Designing a nanobody against a Microviridae nonstructural protein

A surface that mixes hydrophobic and polar groups poses a chemical problem: a binder must cover the former without stripping water from the latter and leaving them unpartnered. This site, on a nonstructural protein from unclassified Microviridae, sets aromatic side chains beside hydroxyls, amides and charges. All structures and binding effects here are predicted by computation, and none is measured.

Target sequence: MKIFTVHDSKAEAYLPPFYMKTKGEALRAFETTVKDTNSQFNKYPHDYTLVELGNFDENSAAIVTHQAPLILANASEYIH

Starting nanobody: EVQLVESGGGLVQAGGSLRLSCVASGIIESYALLAWYRQPPGNERDWVATIVPILINYADSVKGRFTVSRDNAKNTLYLQMNSLEPEDTATYYCWDDLNKIWGQGTLVTVSS

Predicted complex (target, then binder):
Amino acid sequence: MKIFTVHDSKAEAYLPPFYMKTKGEALRAFETTVKDTNSQFNKYPHDYTLVELGNFDENSAAIVTHQAPLILANASEYIH
Amino acid sequence: EVQLVESGGGLVQAGGSLRLSCVASGIIESYALLAWYRQPPGNERDWVATIVPILINYADSVKGRFTVSRDNAKNTLYLQMNSLEPEDTATYYCWDDLNKIWGQGTLVTVSS
């Protein structure tokens, strides 16, 4: 499992992390959230950045993080 | 064709609780945005709650009283409704944003 989160630049904080098998699934979930007019990601898209933190091994329960958060996308990329 | 079927609606006294279920006939992708909407009698369909892997959001009118959850193994979306009020009376619909599908709706009536 890969570990992801979203940085909120106004709060200067990260949302609770979430897990997906692939980066592509995380990008689809992020895009869907950004396009939802009920979400803060839609209202303030420049403030939200999707990042990948590392990996969770389902067999050993090991968590291995990247040396730094890997930036994947900013919400403004999905707003026309 | 994927279908969504809501259940668990009914008549309940104010202050009571109900749990709604929305079962999908096919697999719903883990990254799909799922939502609950409600339509009060004679009114438009209003957003209630959204669940997606990144976050869960609620309309201000239901925050603290309603909880959305999903069970991916059962292809089921839930809405736990507590401290129900007469203004919660509506037909409740589930929504699959990925497939653009509405459920048939389940009626909730809250008596004072």

Numbering runs sequentially along each chain, without an antibody scheme. The nanobody initially meets the target through CDR1 (Tyr31, Leu33), CDR2 (Val52 to Leu55) and framework Trp47. Each round makes one change to the binder and is compared with the template, the best design so far.

The opening round, p.Ser30Glu in CDR1, leaves predicted binding essentially unchanged. Serine only grazes target Met20 and Glu25. Glutamate rests against Met20, as binder Tyr31 now does too, but the added contact brings no clear benefit, and serine stays.

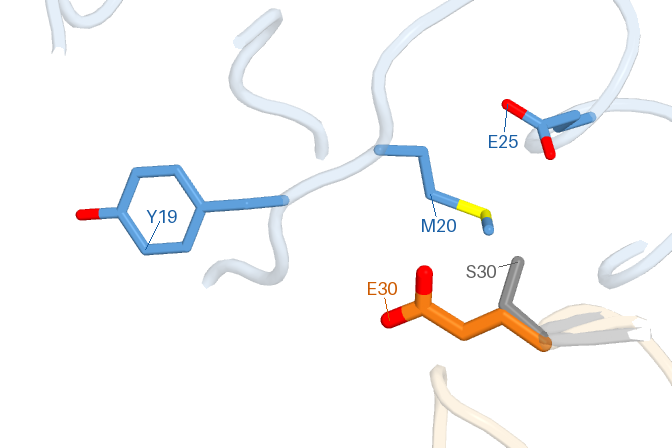
The p.Ser30Glu change near target Tyr19, Met20 and Glu25, with the old side chain gray, the new one orange and target residues blue. In every panel, a dashed line is a polar contact in that particular model; only those that persist from model to model count as bonds in the text.

With p.Tyr31His, the nanobody is predicted to bind worse. Tyrosine lies across the target's helical Glu25, Arg28 and Ala29, whereas histidine reaches only Arg28 and Ala29. The smaller, more polar ring probably covers this helix less well.

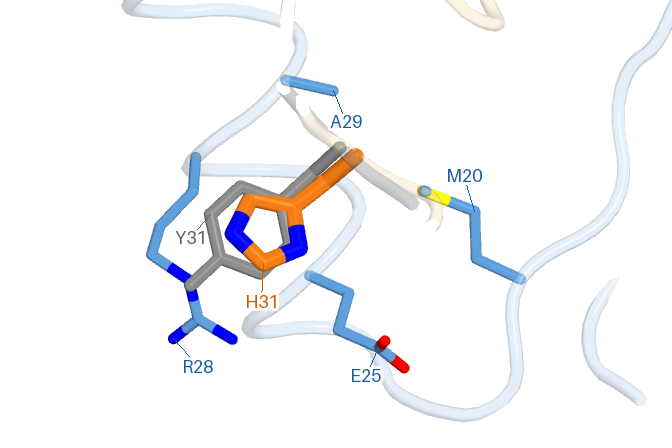
The p.Tyr31His change beside target Met20, Glu25, Arg28 and Ala29.

In CDR2, p.Pro53Gly is strongly disfavored by the calculation. Proline touches target Met20 and Ala29, while the glycine variant cannot be placed reliably. Glycine removes both a nonpolar ring and a backbone restraint, so the loop may lose its shape.

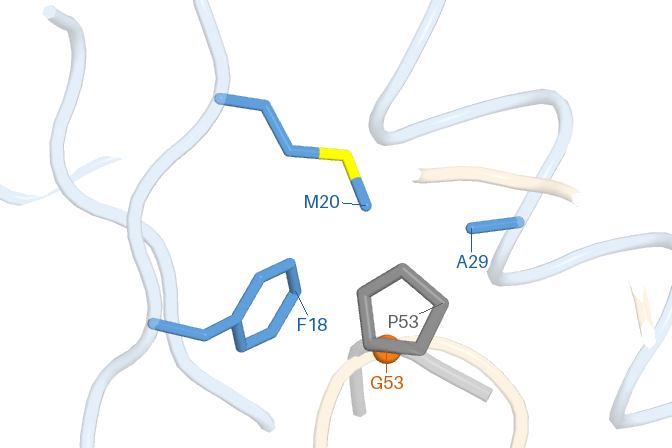
The p.Pro53Gly change with target Phe18, Met20 and Ala29.

Predicted binding is improved by p.Asn57Leu, also in CDR2. Asparagine hardly reaches the target's loop residues Asn38 and Ser39, but leucine settles against Ser39. Even a polar loop offers carbon surface, which leucine may cover without needing a hydrogen-bond partner. Leu57 enters the template.

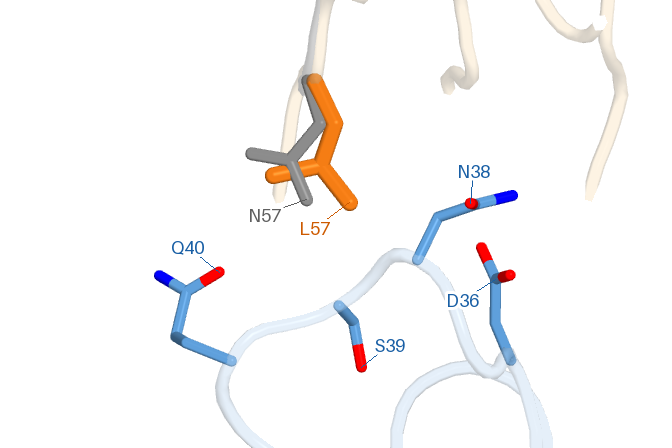
The p.Asn57Leu change near target Asp36, Asn38, Ser39 and Gln40.

The calculation favors p.Val52Thr. Valine sits against target Thr33; threonine keeps that contact and adds a hydrogen bond to it, while binder Leu57 gains contact with target Asn38. The likely advantage is a polar partner for Thr33 with almost no difference in shape. Thr52 is carried forward.

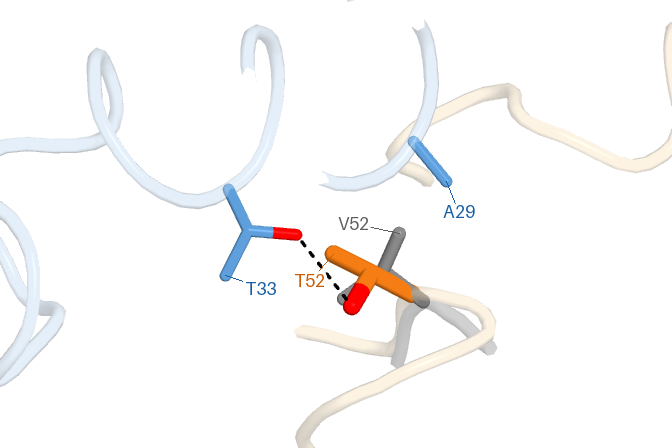
The p.Val52Thr change beside target Ala29 and Thr33.

Next, p.Pro53Leu reduces predicted binding. Leucine retains proline's contacts with target Met20 and Ala29 and adds Phe18, and binder Ile54 now reaches target Val6. These gains do not explain the result. Taken with the glycine variant, it suggests that proline's backbone restraint matters more than extra contact.

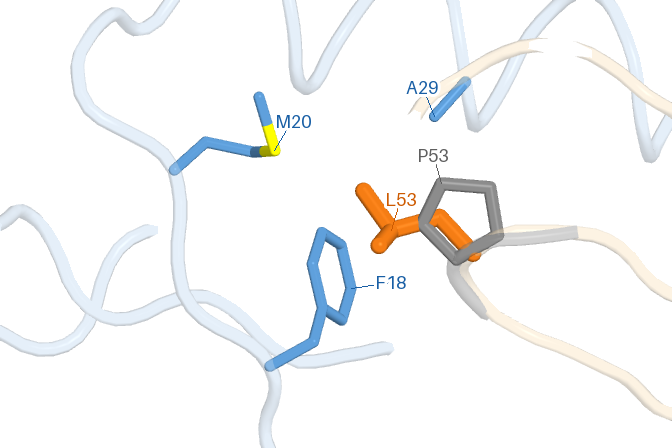
The p.Pro53Leu change among target Phe18, Met20 and Ala29.

The p.Tyr31Gln variant is predicted to bind worse. In the current template, tyrosine hydrogen-bonds to target Arg28 as well as lying along the helix. Glutamine keeps Glu25 and Ala29 but loses Arg28 altogether, perhaps because a flexible amide cannot replace a broad ring.

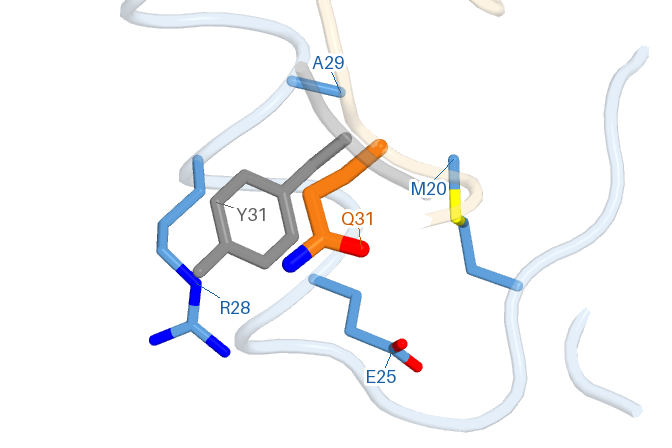
The p.Tyr31Gln change with target Met20, Glu25, Arg28 and Ala29.

With p.Thr52Leu, predicted binding is sharply reduced. Leucine touches target Thr32 and Thr33 but gives up the hydrogen bond to Thr33. Valine also lacks that bond, so the size of the loss may reflect leucine's greater bulk too.

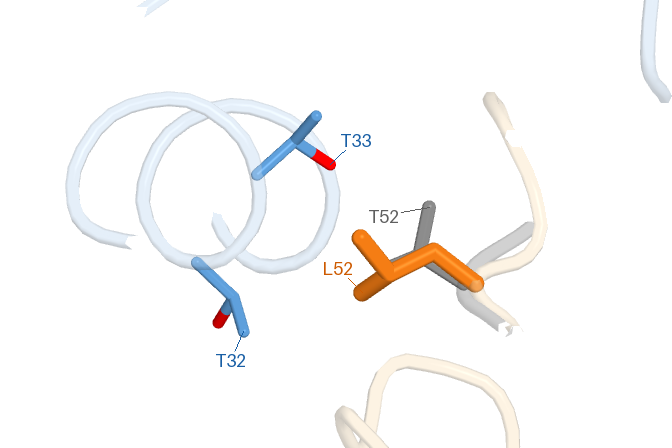
The p.Thr52Leu change against target Thr32 and Thr33.

The change p.Thr50Arg in CDR2 is favored by the calculation. Threonine scarcely reaches target Asp36, whereas arginine forms a salt bridge with it and lies against Asn38. A long, positive side chain appears to suit this acidic loop, even though binder Tyr31 loses contact with target Glu25. The template takes Arg50.

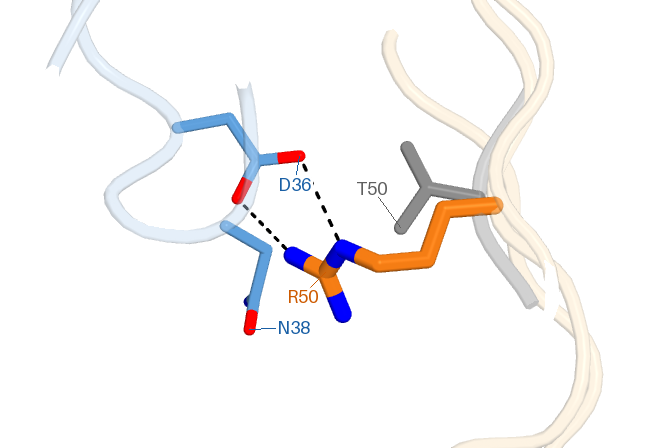
The p.Thr50Arg change near target Asp36 and Asn38.

Predicted binding is about the same after p.Arg50Lys. Lysine preserves the salt bridge to target Asp36, rests against that residue, and hydrogen-bonds to Asn38 where arginine simply touches it. Either cation seems to serve, and the template keeps arginine.

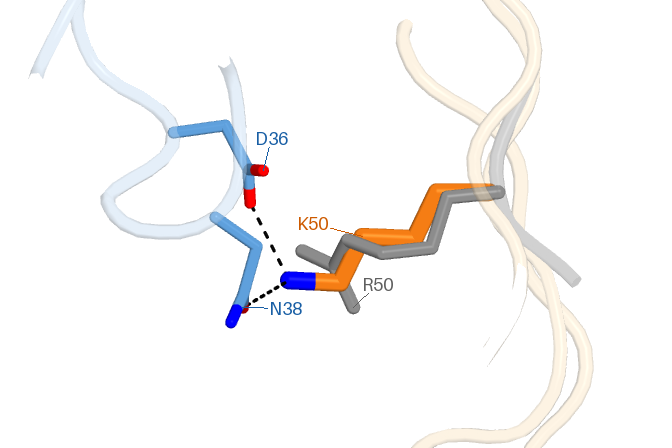
The p.Arg50Lys change beside target Asp36 and Asn38.

For p.Tyr31Leu, the prediction is much worse binding. Tyrosine contacts target Arg28 and Ala29 and hydrogen-bonds to Arg28, but with leucine no dependable arrangement of the complex emerges. Hydrophobicity alone seems insufficient here.

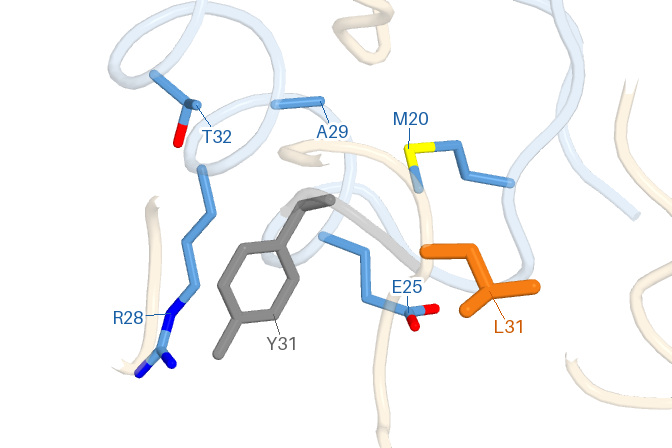
The p.Tyr31Leu variant laid onto the earlier design's pose, with target Met20, Glu25, Arg28, Ala29 and Thr32.

The calculation disfavors p.Leu55Tyr in CDR2. Leucine contacts target Thr33 and Phe41. Tyrosine keeps Thr33, reaches Ser39 and hydrogen-bonds to Asp36, but leaves Phe41. Binder Thr52 and Leu57 also lose close contact with target Thr33 and Ser39, respectively. The new bond apparently cannot repay the disturbed fit.

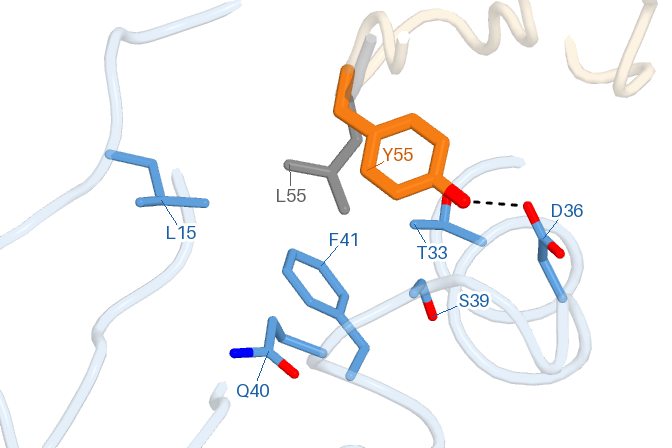
The p.Leu55Tyr change among target Leu15, Thr33, Asp36, Ser39, Gln40 and Phe41.

A large reduction in predicted binding follows p.Ile54Glu. Isoleucine nestles among target Phe18, Ala29, Phe30 and Phe41, while the glutamate variant has no trustworthy placement. Burying a carboxylate in this hydrophobic pocket would probably cost it its water with no countercharge in return.

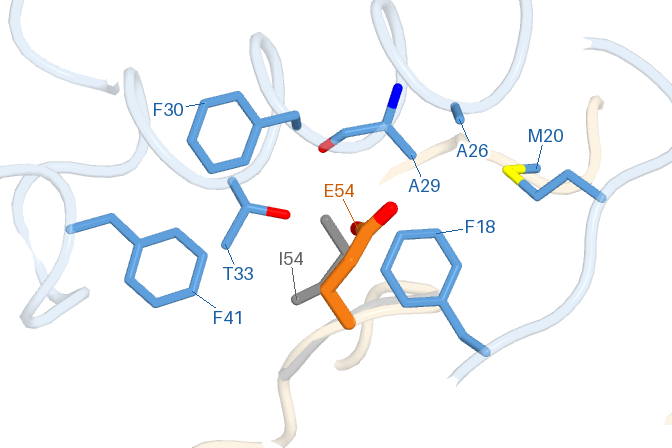
The p.Ile54Glu variant laid onto the earlier design's pose, with target Phe18, Met20, Ala26, Ala29, Phe30, Thr33 and Phe41.

With p.Tyr31Ala, predicted binding is reduced. Alanine still touches target Arg28 and Ala29, and a backbone hydrogen bond to Thr32 appears, but the ring and the bond to Arg28 are gone. A methyl group presumably covers too little. Why leucine fares even worse is unclear from the contacts.

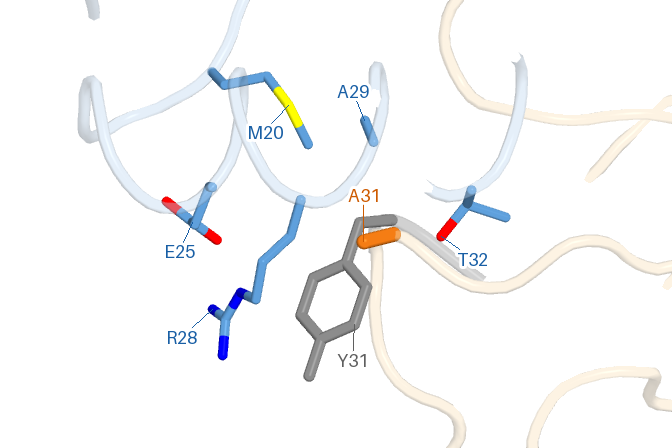
The p.Tyr31Ala change near target Met20, Glu25, Arg28, Ala29 and Thr32.

The change p.Tyr31Phe makes little difference to predicted binding. Phenylalanine keeps the contacts with target Arg28 and Ala29 without the hydrogen bond. Since histidine, glutamine, leucine and alanine all fall short, the six-membered aromatic ring seems to matter more than the hydroxyl. Tyrosine remains in the template.

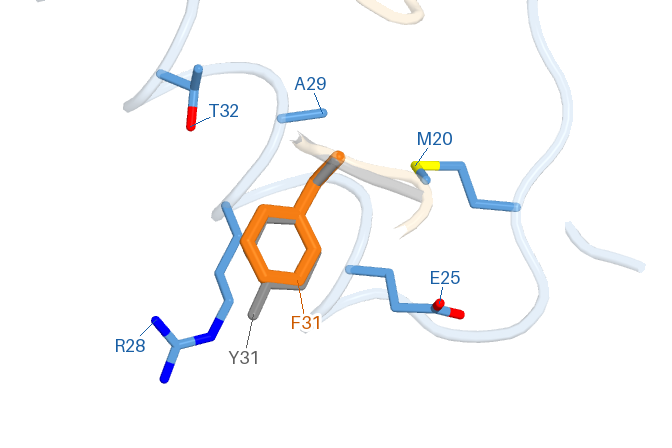
The p.Tyr31Phe change beside target Met20, Glu25, Arg28, Ala29 and Thr32.

In CDR1, p.Ala32Leu is heavily disfavored by the calculation. The binder's alanine only brushes target Thr32, and the leucine variant yields no reliable complex. So light a contact explains little, though a larger side chain may crowd the interface or distort the loop.

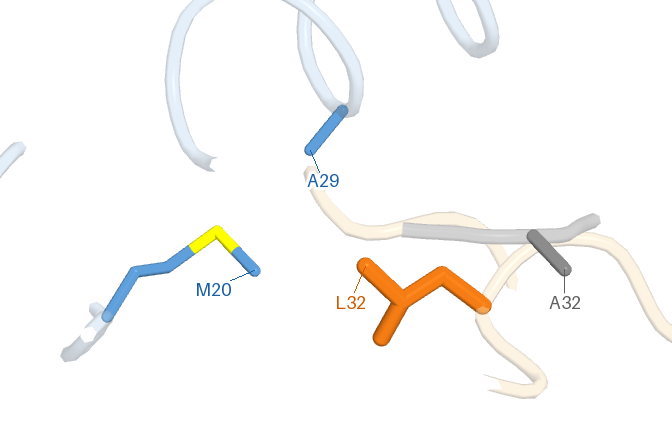
The p.Ala32Leu variant laid onto the earlier design's pose, with target Met20 and Ala29.

The nanobody is predicted to bind worse with p.Arg50Leu. The salt bridge disappears, and leucine hardly meets target Asp36 or Asn38. Binder Tyr31 and Leu33 regain target Glu25 and Thr32, respectively, but binder Ser30 loses a hydrogen bond to Glu25, and Leu57 loses Asn38. Alongside threonine and lysine, this points to a need for positive charge with reach.

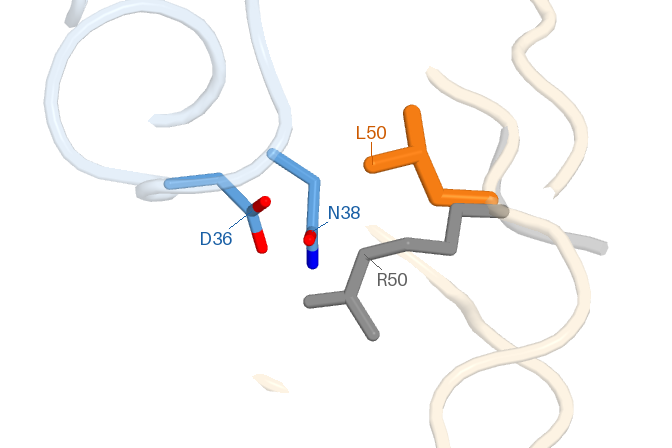
The p.Arg50Leu change near target Asp36 and Asn38.

Predicted binding is reduced by p.Ile54Leu. Leucine touches the same target residues as isoleucine, namely Phe18, Ala29, Phe30 and Phe41, so the contacts do not account for the loss. Isoleucine's branch near the backbone may suit the pocket or the loop better.

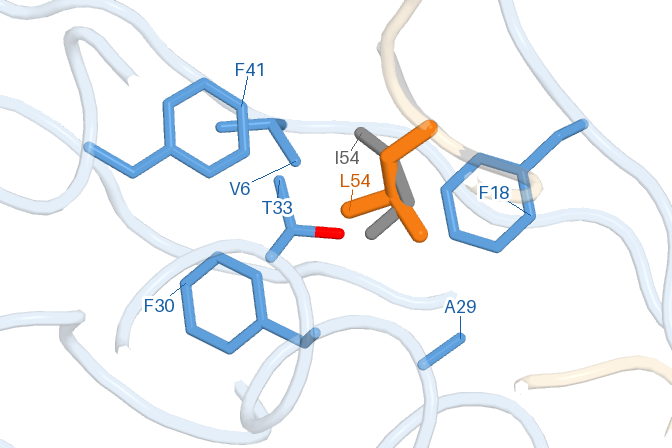
The p.Ile54Leu change among target Val6, Phe18, Ala29, Phe30, Thr33 and Phe41.

The best design overall carries p.Thr50Arg, p.Val52Thr and p.Asn57Leu, all in CDR2. It is predicted to bind far better than the starting nanobody, and its interface is modelled with confidence.

Final nanobody: EVQLVESGGGLVQAGGSLRLSCVASGIIESYALLAWYRQPPGNERDWVARITPILILYADSVKGRFTVSRDNAKNTLYLQMNSLEPEDTATYYCWDDLNKIWGQGTLVTVSS

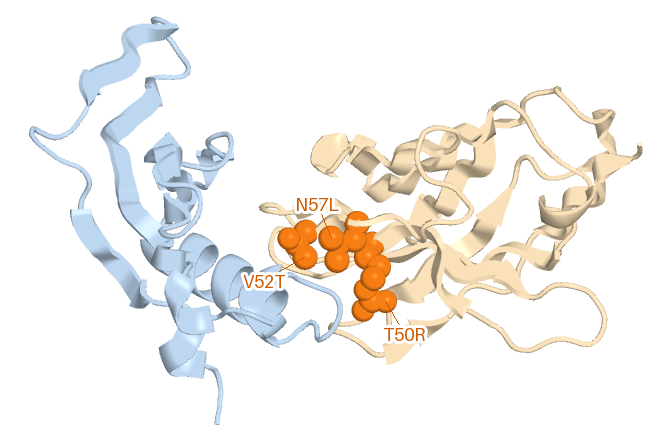
The whole final complex, with the target pale blue, the binder pale orange and side chains that differ from the start as orange spheres.

For this target, the predictions favor a closely fitted hydrophobic center: binder Ile54 in the pocket of target Phe18, Ala29, Phe30 and Phe41, flanked by rigid Pro53 and by Leu55. Tyrosine or phenylalanine at binder position 31 covers target Arg28 and Ala29. Around this center, they favor a small hydrogen-bonding threonine at binder position 52 for target Thr33, arginine or lysine at 50 for target Asp36, and leucine at 57 against target Asn38 and Ser39.

They disfavor negative charge or altered branching at binder position 54, loss of proline at 53, loss of the six-membered ring at 31, loss of the cation at 50, and bulkier replacements at 32, 52 and 55. Extra contacts alone do not ensure better predicted binding; shape and chemistry appear to need matching together.